# Nanobody substitutions against a molybdopterin synthase subunit

The target is the molybdopterin synthase sulfur carrier subunit from Cyberlindnera fabianii.

Target sequence: MVSVRYYGPSADFTTKTEEKLTSIKTISALVQHFETEYSVNFADYVRNNCGICVNLEYIDLNEDSEMTLSEEDEVAIIPPVSSG

Starting nanobody, numbered sequentially along the chain: QVQLQESGGGLVQAGGSLRLSCAASGYTFSFPVMGWYRQAPGKEREFVAAIFLDGSTKYADSVKGRFTISRDNAKNTVYLQMNSLKPEDTAVYYCAAVGFSASGEKYWGQGTQVTVSS

A model of the two together, with the target as the first chain:
């Protein structure tokens, strides 16, 4: 089960700060989950404005979209800091 | 300017304990993720543990049950309590922190040596 944390404005799209997912096996599948379960706007916000961090490593969607997510991985959706 | 400063490394006998600290300065916010890597001579740097802003943790399988990561968000400080140390834990331990940035801001400390003798 992969845990996903939504920081700052990203939690406004999901109305939750954490989600546990059992069927998500890649970064690309995770982004598809955002699109199908929330909105295209959220998926685009994540792709274009947020960092995706798995445990302690940033993900580059251009290079790592097929990166496999392991059971017990901790994912954070990290928006930019708008005020400074 | 963001700086990470590790402390607490040293020489210890197998079965012993050490507590590492890493204090961050120059960053306005609490880091979304802080944690530790280690690098033994001749090997690649490997993940040890991470702790998220909400207190959730992830550990490498090789250290589960022996190491405990914690953080003090007010001080932007992360700790690694290392118990039941083994010679295989000998490495330079690096503190790392992930900032709030879409571009992948990641900060590193200079490293602290941990040596476990048998």
């Amino acid at each position: 089960m992969v845990s996903v944390r939504y920081y700052g404005p990203s939690a406004d799209f999901t109305t939750k700060t954490e989600e546990k997912l059992t069927s998500i096996k890649t970064i690309s599948a995770l982004v598809q989950h955002f699109e199908t379960e929330y909105s295209v706007n959220f998926a685009d916000y994540v792709r274009n404005n947020c960092g995706i961090c798995v445990n302690l490593e940033y993900i580059d969607l251009n290079e790592d979209s097929e990166m496999t997510l392991s059971e017990e991985d901790e994912v954070a959706i990290i928006p930019p800091v708008s005020s400074g | 300017q963001v700086q990470l400063q590790e402390s607490g490394g040293g020489l210890v006998q197998a079965g012993g304990s050490l507590r590492l600290s890493c204090a961050a300065s120059g960053y306005t916010f609490s880091f979304p993720v802080m944690g530790w890597y280690r690098q033994a001579p001749g090997k690649e740097r490997e993940f040890v543990a991470a702790i998220f802003l909400d207190g959730s943790t992830k550990y490498a399988d090789s250290v589960k049950g022996r190491f405990t990561i914690s953080r003090d968000n007010a001080k932007n400080t992360v700790y690694l309590q290392m118990n039941s140390l083994k010679p295989e834990d000998t490495a330079v331990y690096y503190c790392a922190a992930v900032g709030f940035s879409a571009s992948g801001e990641k900060y590193w400390g200079q490293g602290t040596q941990v040596t476990v003798s048998s």

All structures and effects on binding here are computed, and none has been tested by experiment.

## P32L

The likely effect of P32L is that binding gets stronger. In the binder's CDR1, P32 rests against target I78. Leucine keeps that contact and also reaches target Y7, C53 and A76, while binder L53, V98 and F52 give up their respective contacts with those residues. The longer side chain seems to fill this largely hydrophobic patch better than proline does. P32L is carried forward.

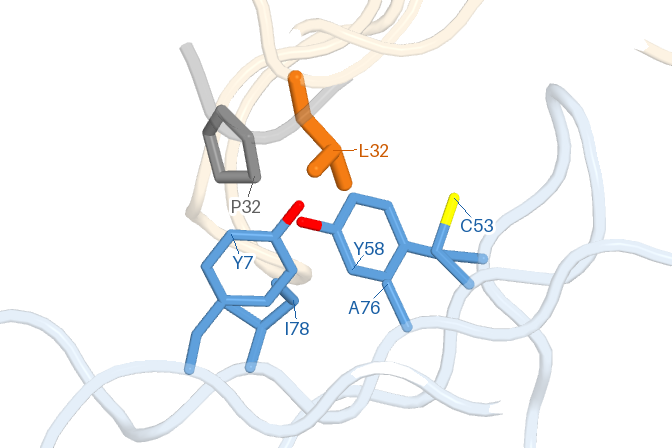
P32L, with the old side chain in gray, the new one in orange, and target Y7, C53, Y58, A76 and I78 in blue. Throughout, dashed lines are the polar contacts of just the one model drawn; the text follows the consensus of the predictions, so the two can differ.

## V33T/T57S

Once V33T/T57S is made, the binder is expected to grip the target more tightly than the best design so far does. In CDR1, V33 lies against target N55 and L56. Threonine, similar in shape, keeps these contacts and adds a hydrogen bond to the N55 backbone. In CDR2, T57 only grazes target E74, and S57 only grazes E72. Some packing is lost elsewhere, including binder L32 against target I78. The new hydrogen bond is a plausible source of the gain, but neither substitution is tested alone. Both are kept.

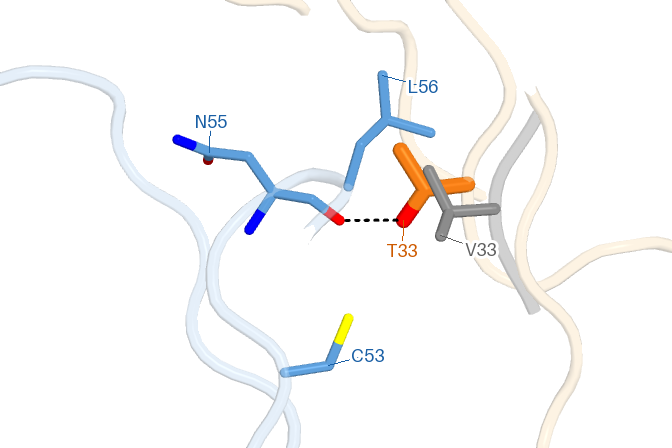
V33T beside target C53, N55 and L56.

## E105L

Predicted binding by the E105L variant resembles that of the best design so far. Binder E105, in CDR3, just brushes target Y58, and leucine makes no lasting contact. The position appears too peripheral for the loss of charge to matter, and E105 stays.

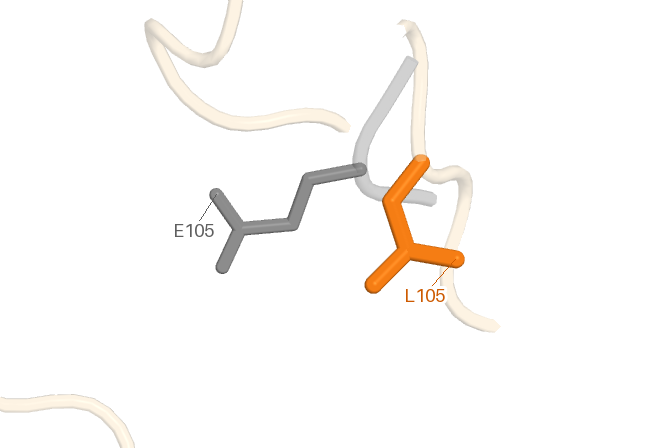
E105L, with no target residue close enough to be drawn.

## L53V/A96G

Predicted affinity following L53V/A96G, with the best design so far as reference, decreases sharply. L53 in CDR2 has only marginal contact with target Y7, as does A96 in CDR3 with target L56. The variant has no reliable binding pose, and such faint contacts do not explain the loss. Either substitution might disturb the binder's own structure, but their effects cannot be separated. Both are dropped.

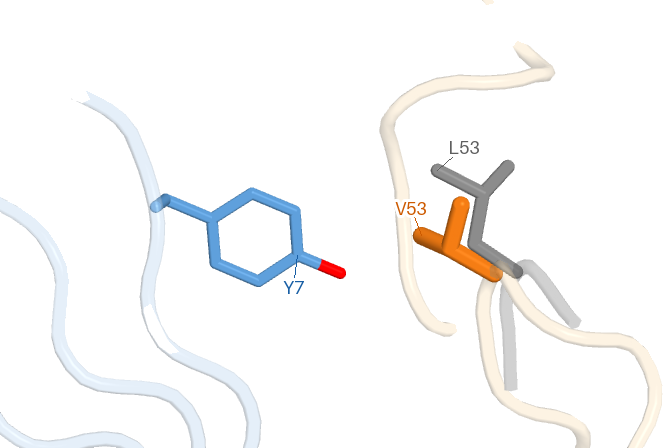
L53V near target Y7, with the variant laid onto the earlier design's pose.

## K58H

By the model's reckoning, the K58H variant is a much weaker binder than the best design so far. K58 in CDR2 runs along target E72 and D73, forming a salt bridge with D73 and a hydrogen bond to the E71 backbone. With histidine, the complex cannot be placed with confidence. A shorter, mostly neutral side chain probably cannot serve this acidic loop as lysine does. K58 stays.

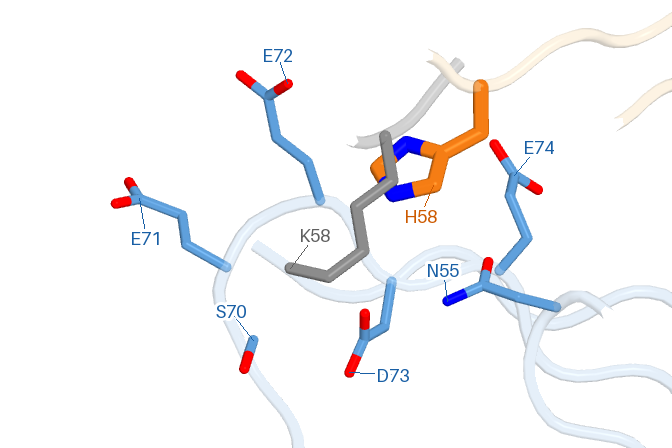
K58H beside target N55 and the stretch from S70 to E74.

## A102V

The likely effect of A102V is that binding gets neither stronger nor weaker. A102 in CDR3 sits at the fringe of target C50, G51, Y58 and I78. Valine settles against G51 and I78, so there is room for it, but the added packing brings no evident benefit. It is not adopted.

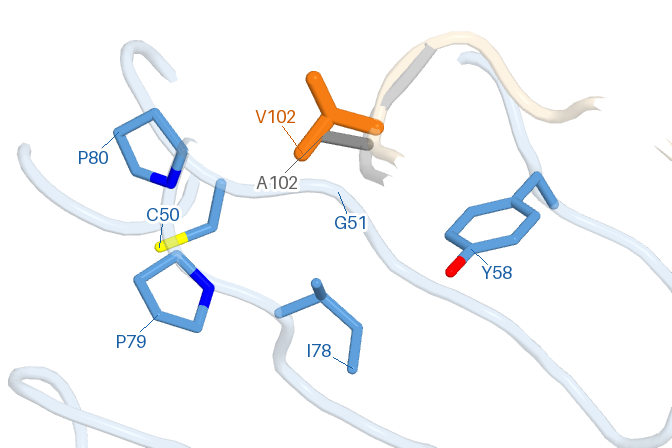
A102V near target C50, G51, Y58 and I78 to P80.

## K58L

Once K58L is made, the binder is predicted to hold the target far more loosely than the best design so far does. Leucine can supply neither the salt bridge to target D73 nor the side-chain hydrogen bond to E71, and no dependable pose emerges. Together with K58H, this suggests that the acidic loop needs lysine's reach and charge. K58 again stays.

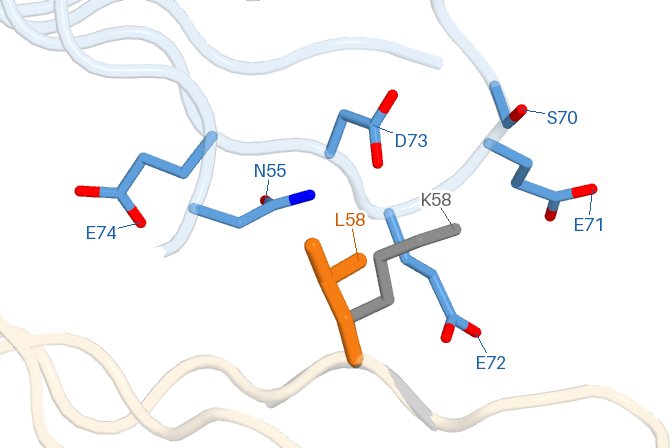
K58L beside target N55 and S70 to E74, with the variant laid onto the earlier design's pose.

## F52I

Modeled binding by the F52I variant trails far behind that of the best design so far. The ring of F52, in CDR2, lies against target N55 and E74. With isoleucine, the binding arrangement becomes uncertain. A smaller, branched side chain may be unable to replace that flat surface, and F52 is retained.

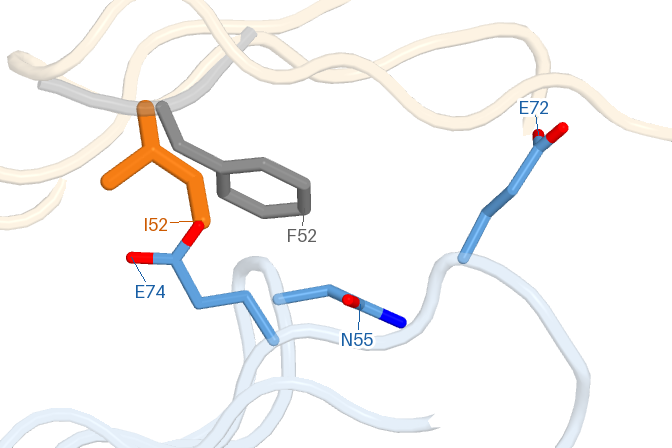
F52I near target N55, E72 and E74, with the variant laid onto the earlier design's pose.

## D54K

Computed affinity following D54K increases relative to the best design so far. D54 in CDR2 forms a salt bridge with target R5 but also sits near the like charges of target E18 and E74. Lysine still lies against R5, now with a like charge in place of the salt bridge, and binder K106 gains contact with target L56. Relief of the repulsion from the glutamates may outweigh the lost ion pair, although the contacts do not settle this. D54K is carried forward.

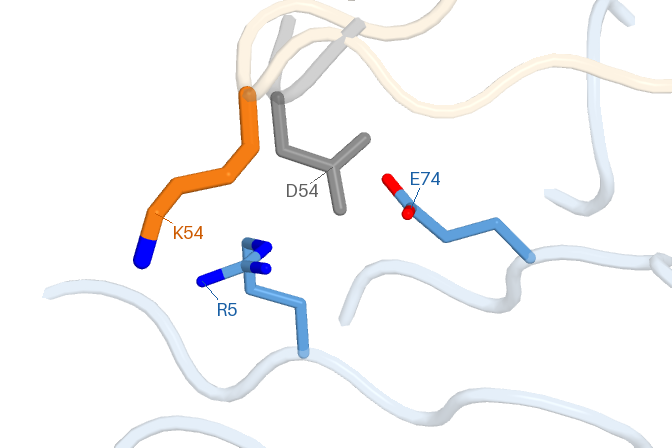
D54K beside target R5 and E74.

## L32S

By the model's reckoning, the L32S variant binds far more weakly than the best design so far. In that design, binder L32 contacts target Y7, C53, A76 and, once again, I78. Serine yields no trustworthy pose, presumably because a small polar side chain leaves this hydrophobic patch unfilled. L32 stays.

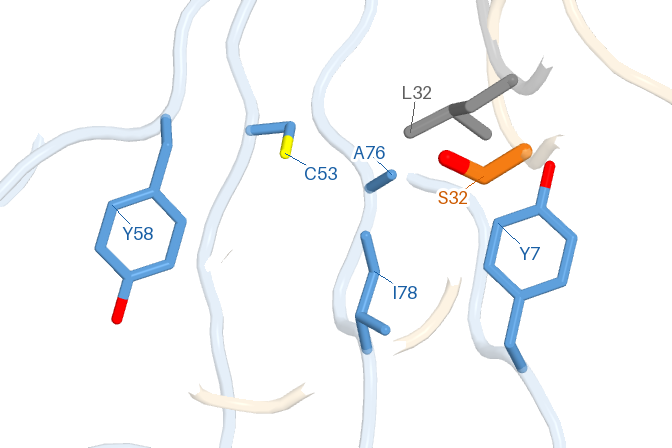
L32S facing target Y7, C53, Y58, A76 and I78.

## S56H

The likely effect of S56H is that binding gets much weaker. S56 in CDR2 hydrogen-bonds to target E74. Histidine instead bonds to the E72 backbone and presses against E72 and E74, while binder V98 picks up target Y58. Despite the added contacts, the ring may fit this spot less well than a small hydroxyl bonded to E74. S56 is retained.

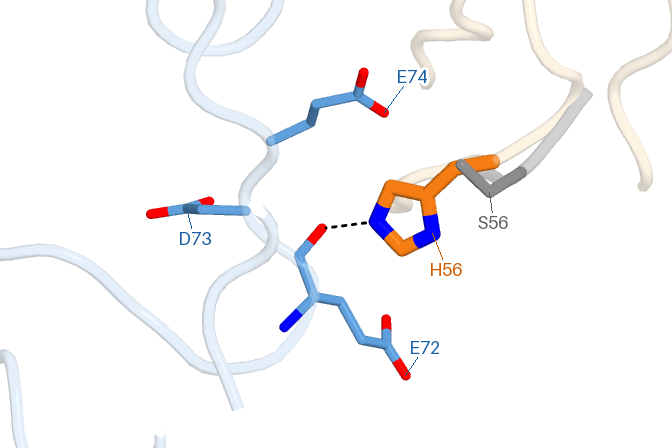
S56H beside target E72, D73 and E74.

## G35F

Once G35F is made, the binder is expected to grip much more loosely than the best design so far does. G35, at the end of CDR1, makes only glancing contact with target L56. The phenylalanine variant finds no convincing pose. The ring probably crowds the space that L56 occupies among binder T33, Y37, A50 and V98. G35 stays.

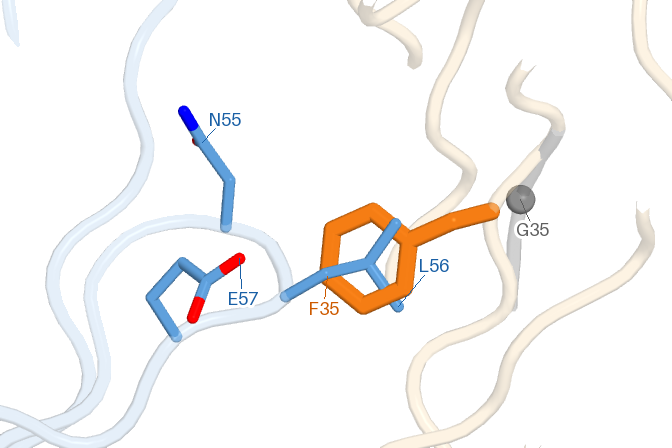
G35F near target N55, L56 and E57, with the variant laid onto the earlier design's pose.

## G99I

Predicted binding by the G99I variant falls well short of that of the best design so far. G99 in CDR3 hydrogen-bonds through its backbone to target Y58, and with isoleucine the pose is unresolved. A branched side chain restricts the backbone and may prevent the loop from taking the shape this bond needs. G99 is retained.

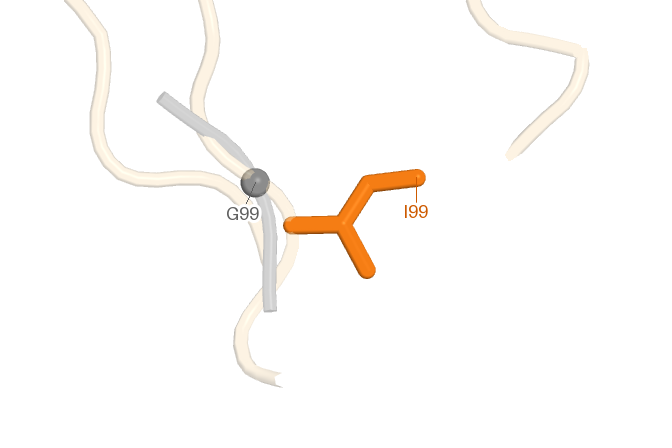
G99I, with no target residue close enough to be drawn.

## L32V

Modeled affinity following L32V decreases greatly against the best design so far. Valine keeps leucine's contact with target Y7 but loses C53, A76 and I78. Binder V98 gains target C53 and Y58, and framework F47 gains L56, while F100 loses I78 and K106 loses its packing against L56. Hydrophobic character alone seems insufficient at position 32 without leucine's reach. L32 stays.

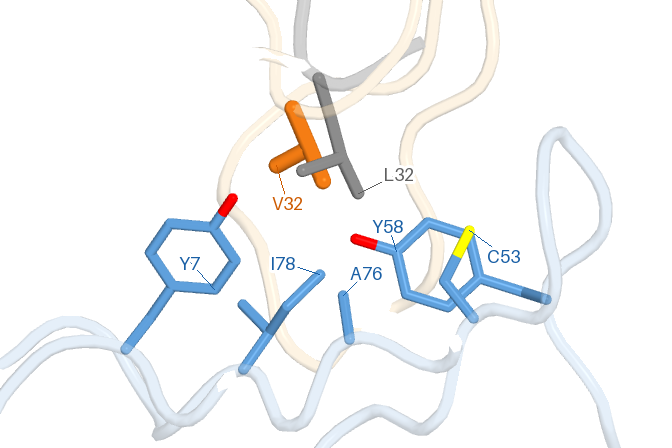
L32V facing target Y7, C53, Y58, A76 and I78.

## F52W

By the model's reckoning, the F52W variant is a far weaker binder than the best design so far. Tryptophan touches target N55 and E74 just as phenylalanine does, and binder V98 gains target Y58. However, binder K58 loses its hydrogen bond to E71 and its packing against D73, so the larger ring may be displacing this lysine. With F52I, this points to a site that is particular about both size and shape. F52 is retained.

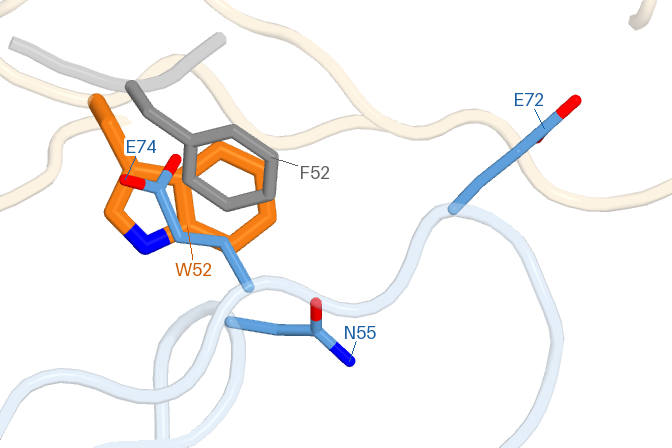
F52W near target N55, E72 and E74.

## L32G

The likely effect of L32G is that binding gets much weaker. Glycine removes the side chain that covers target Y7, C53, A76 and I78, and no credible pose remains. As with proline, serine and valine, the patch is probably underfilled. L32 stays.

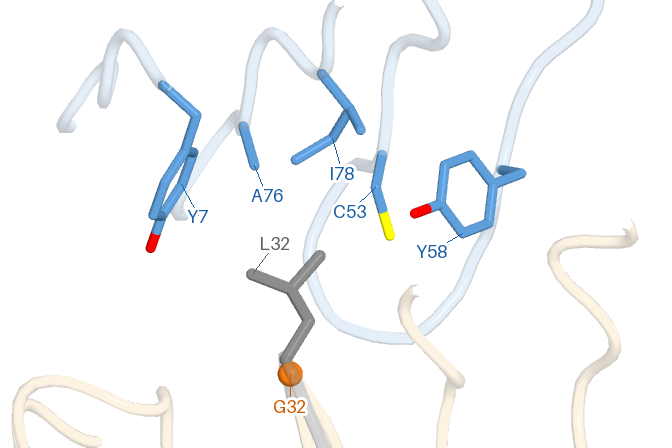
L32G facing target Y7, C53, Y58, A76 and I78, with the variant laid onto the earlier design's pose.

## L53R

Once L53R is made, the binder is predicted to hold on far more loosely than the best design so far does. Binder L53 only skims target Y7, yet arginine leaves the pose undetermined. The contacts do not explain this. Since L53V/A96G also fares poorly, leucine may help to shape CDR2, though that earlier variant does not isolate it. L53 is retained.

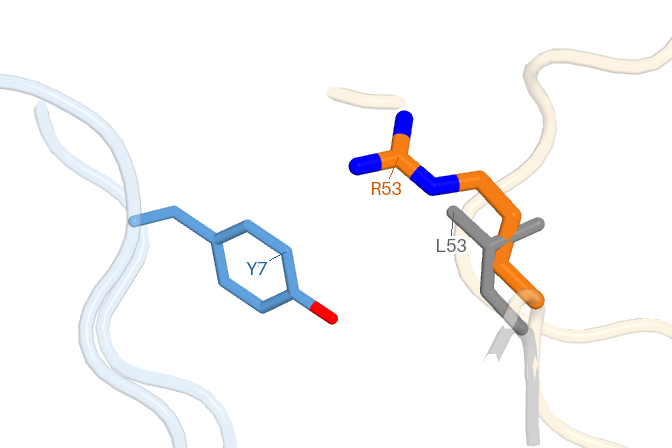
L53R near target Y7.

## Final design

The best design overall is P32L/V33T/D54K/T57S. It is predicted to bind far better than the starting nanobody, with moderate confidence in the modeled interface.

Final sequence: QVQLQESGGGLVQAGGSLRLSCAASGYTFSFLTMGWYRQAPGKEREFVAAIFLKGSSKYADSVKGRFTISRDNAKNTVYLQMNSLKPEDTAVYYCAAVGFSASGEKYWGQGTQVTVSS

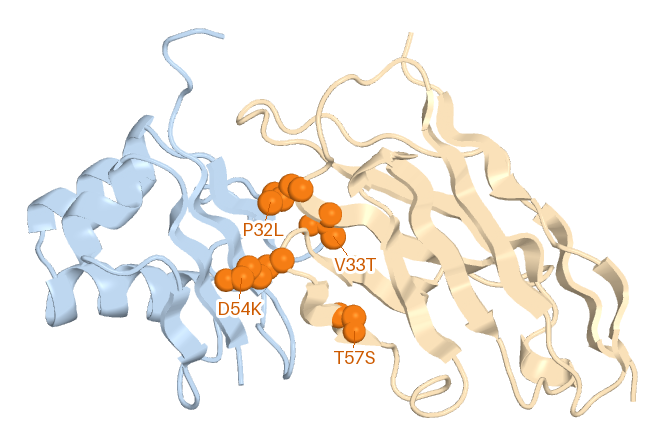
The final complex, with the target in pale blue, the binder in pale orange, and side chains that differ from the start as orange spheres.

## What this target wants from a binder

The predictions favor leucine at binder position 32, long and hydrophobic enough to span target Y7, C53, A76 and I78, with binder F100 also covering Y7 and I78. Around target L56 they favor an uncrowded space, with glycine at binder 35 and contacts from T33, Y37, A50, V98 and K106. T33 bonds to the target N55 backbone, though its benefit is seen only together with T57S. Binder Y37 and K106 engage target E57, and the backbones of G99 and S101 bond to target Y58.

Along target E71 to E74, the predictions favor lysine at binder 58, serine at 56 and phenylalanine at 52, with framework K64 pairing with E72. Lysine is preferred to aspartate at binder 54, even beside target R5.

They disfavor shorter side chains at binder 32, replacing the K58 charge, changing the size of F52, adding bulk at 35, 56 or 99, and arginine at 53. The hydrophobic substitutions tried at 102 and 105 make little predicted difference.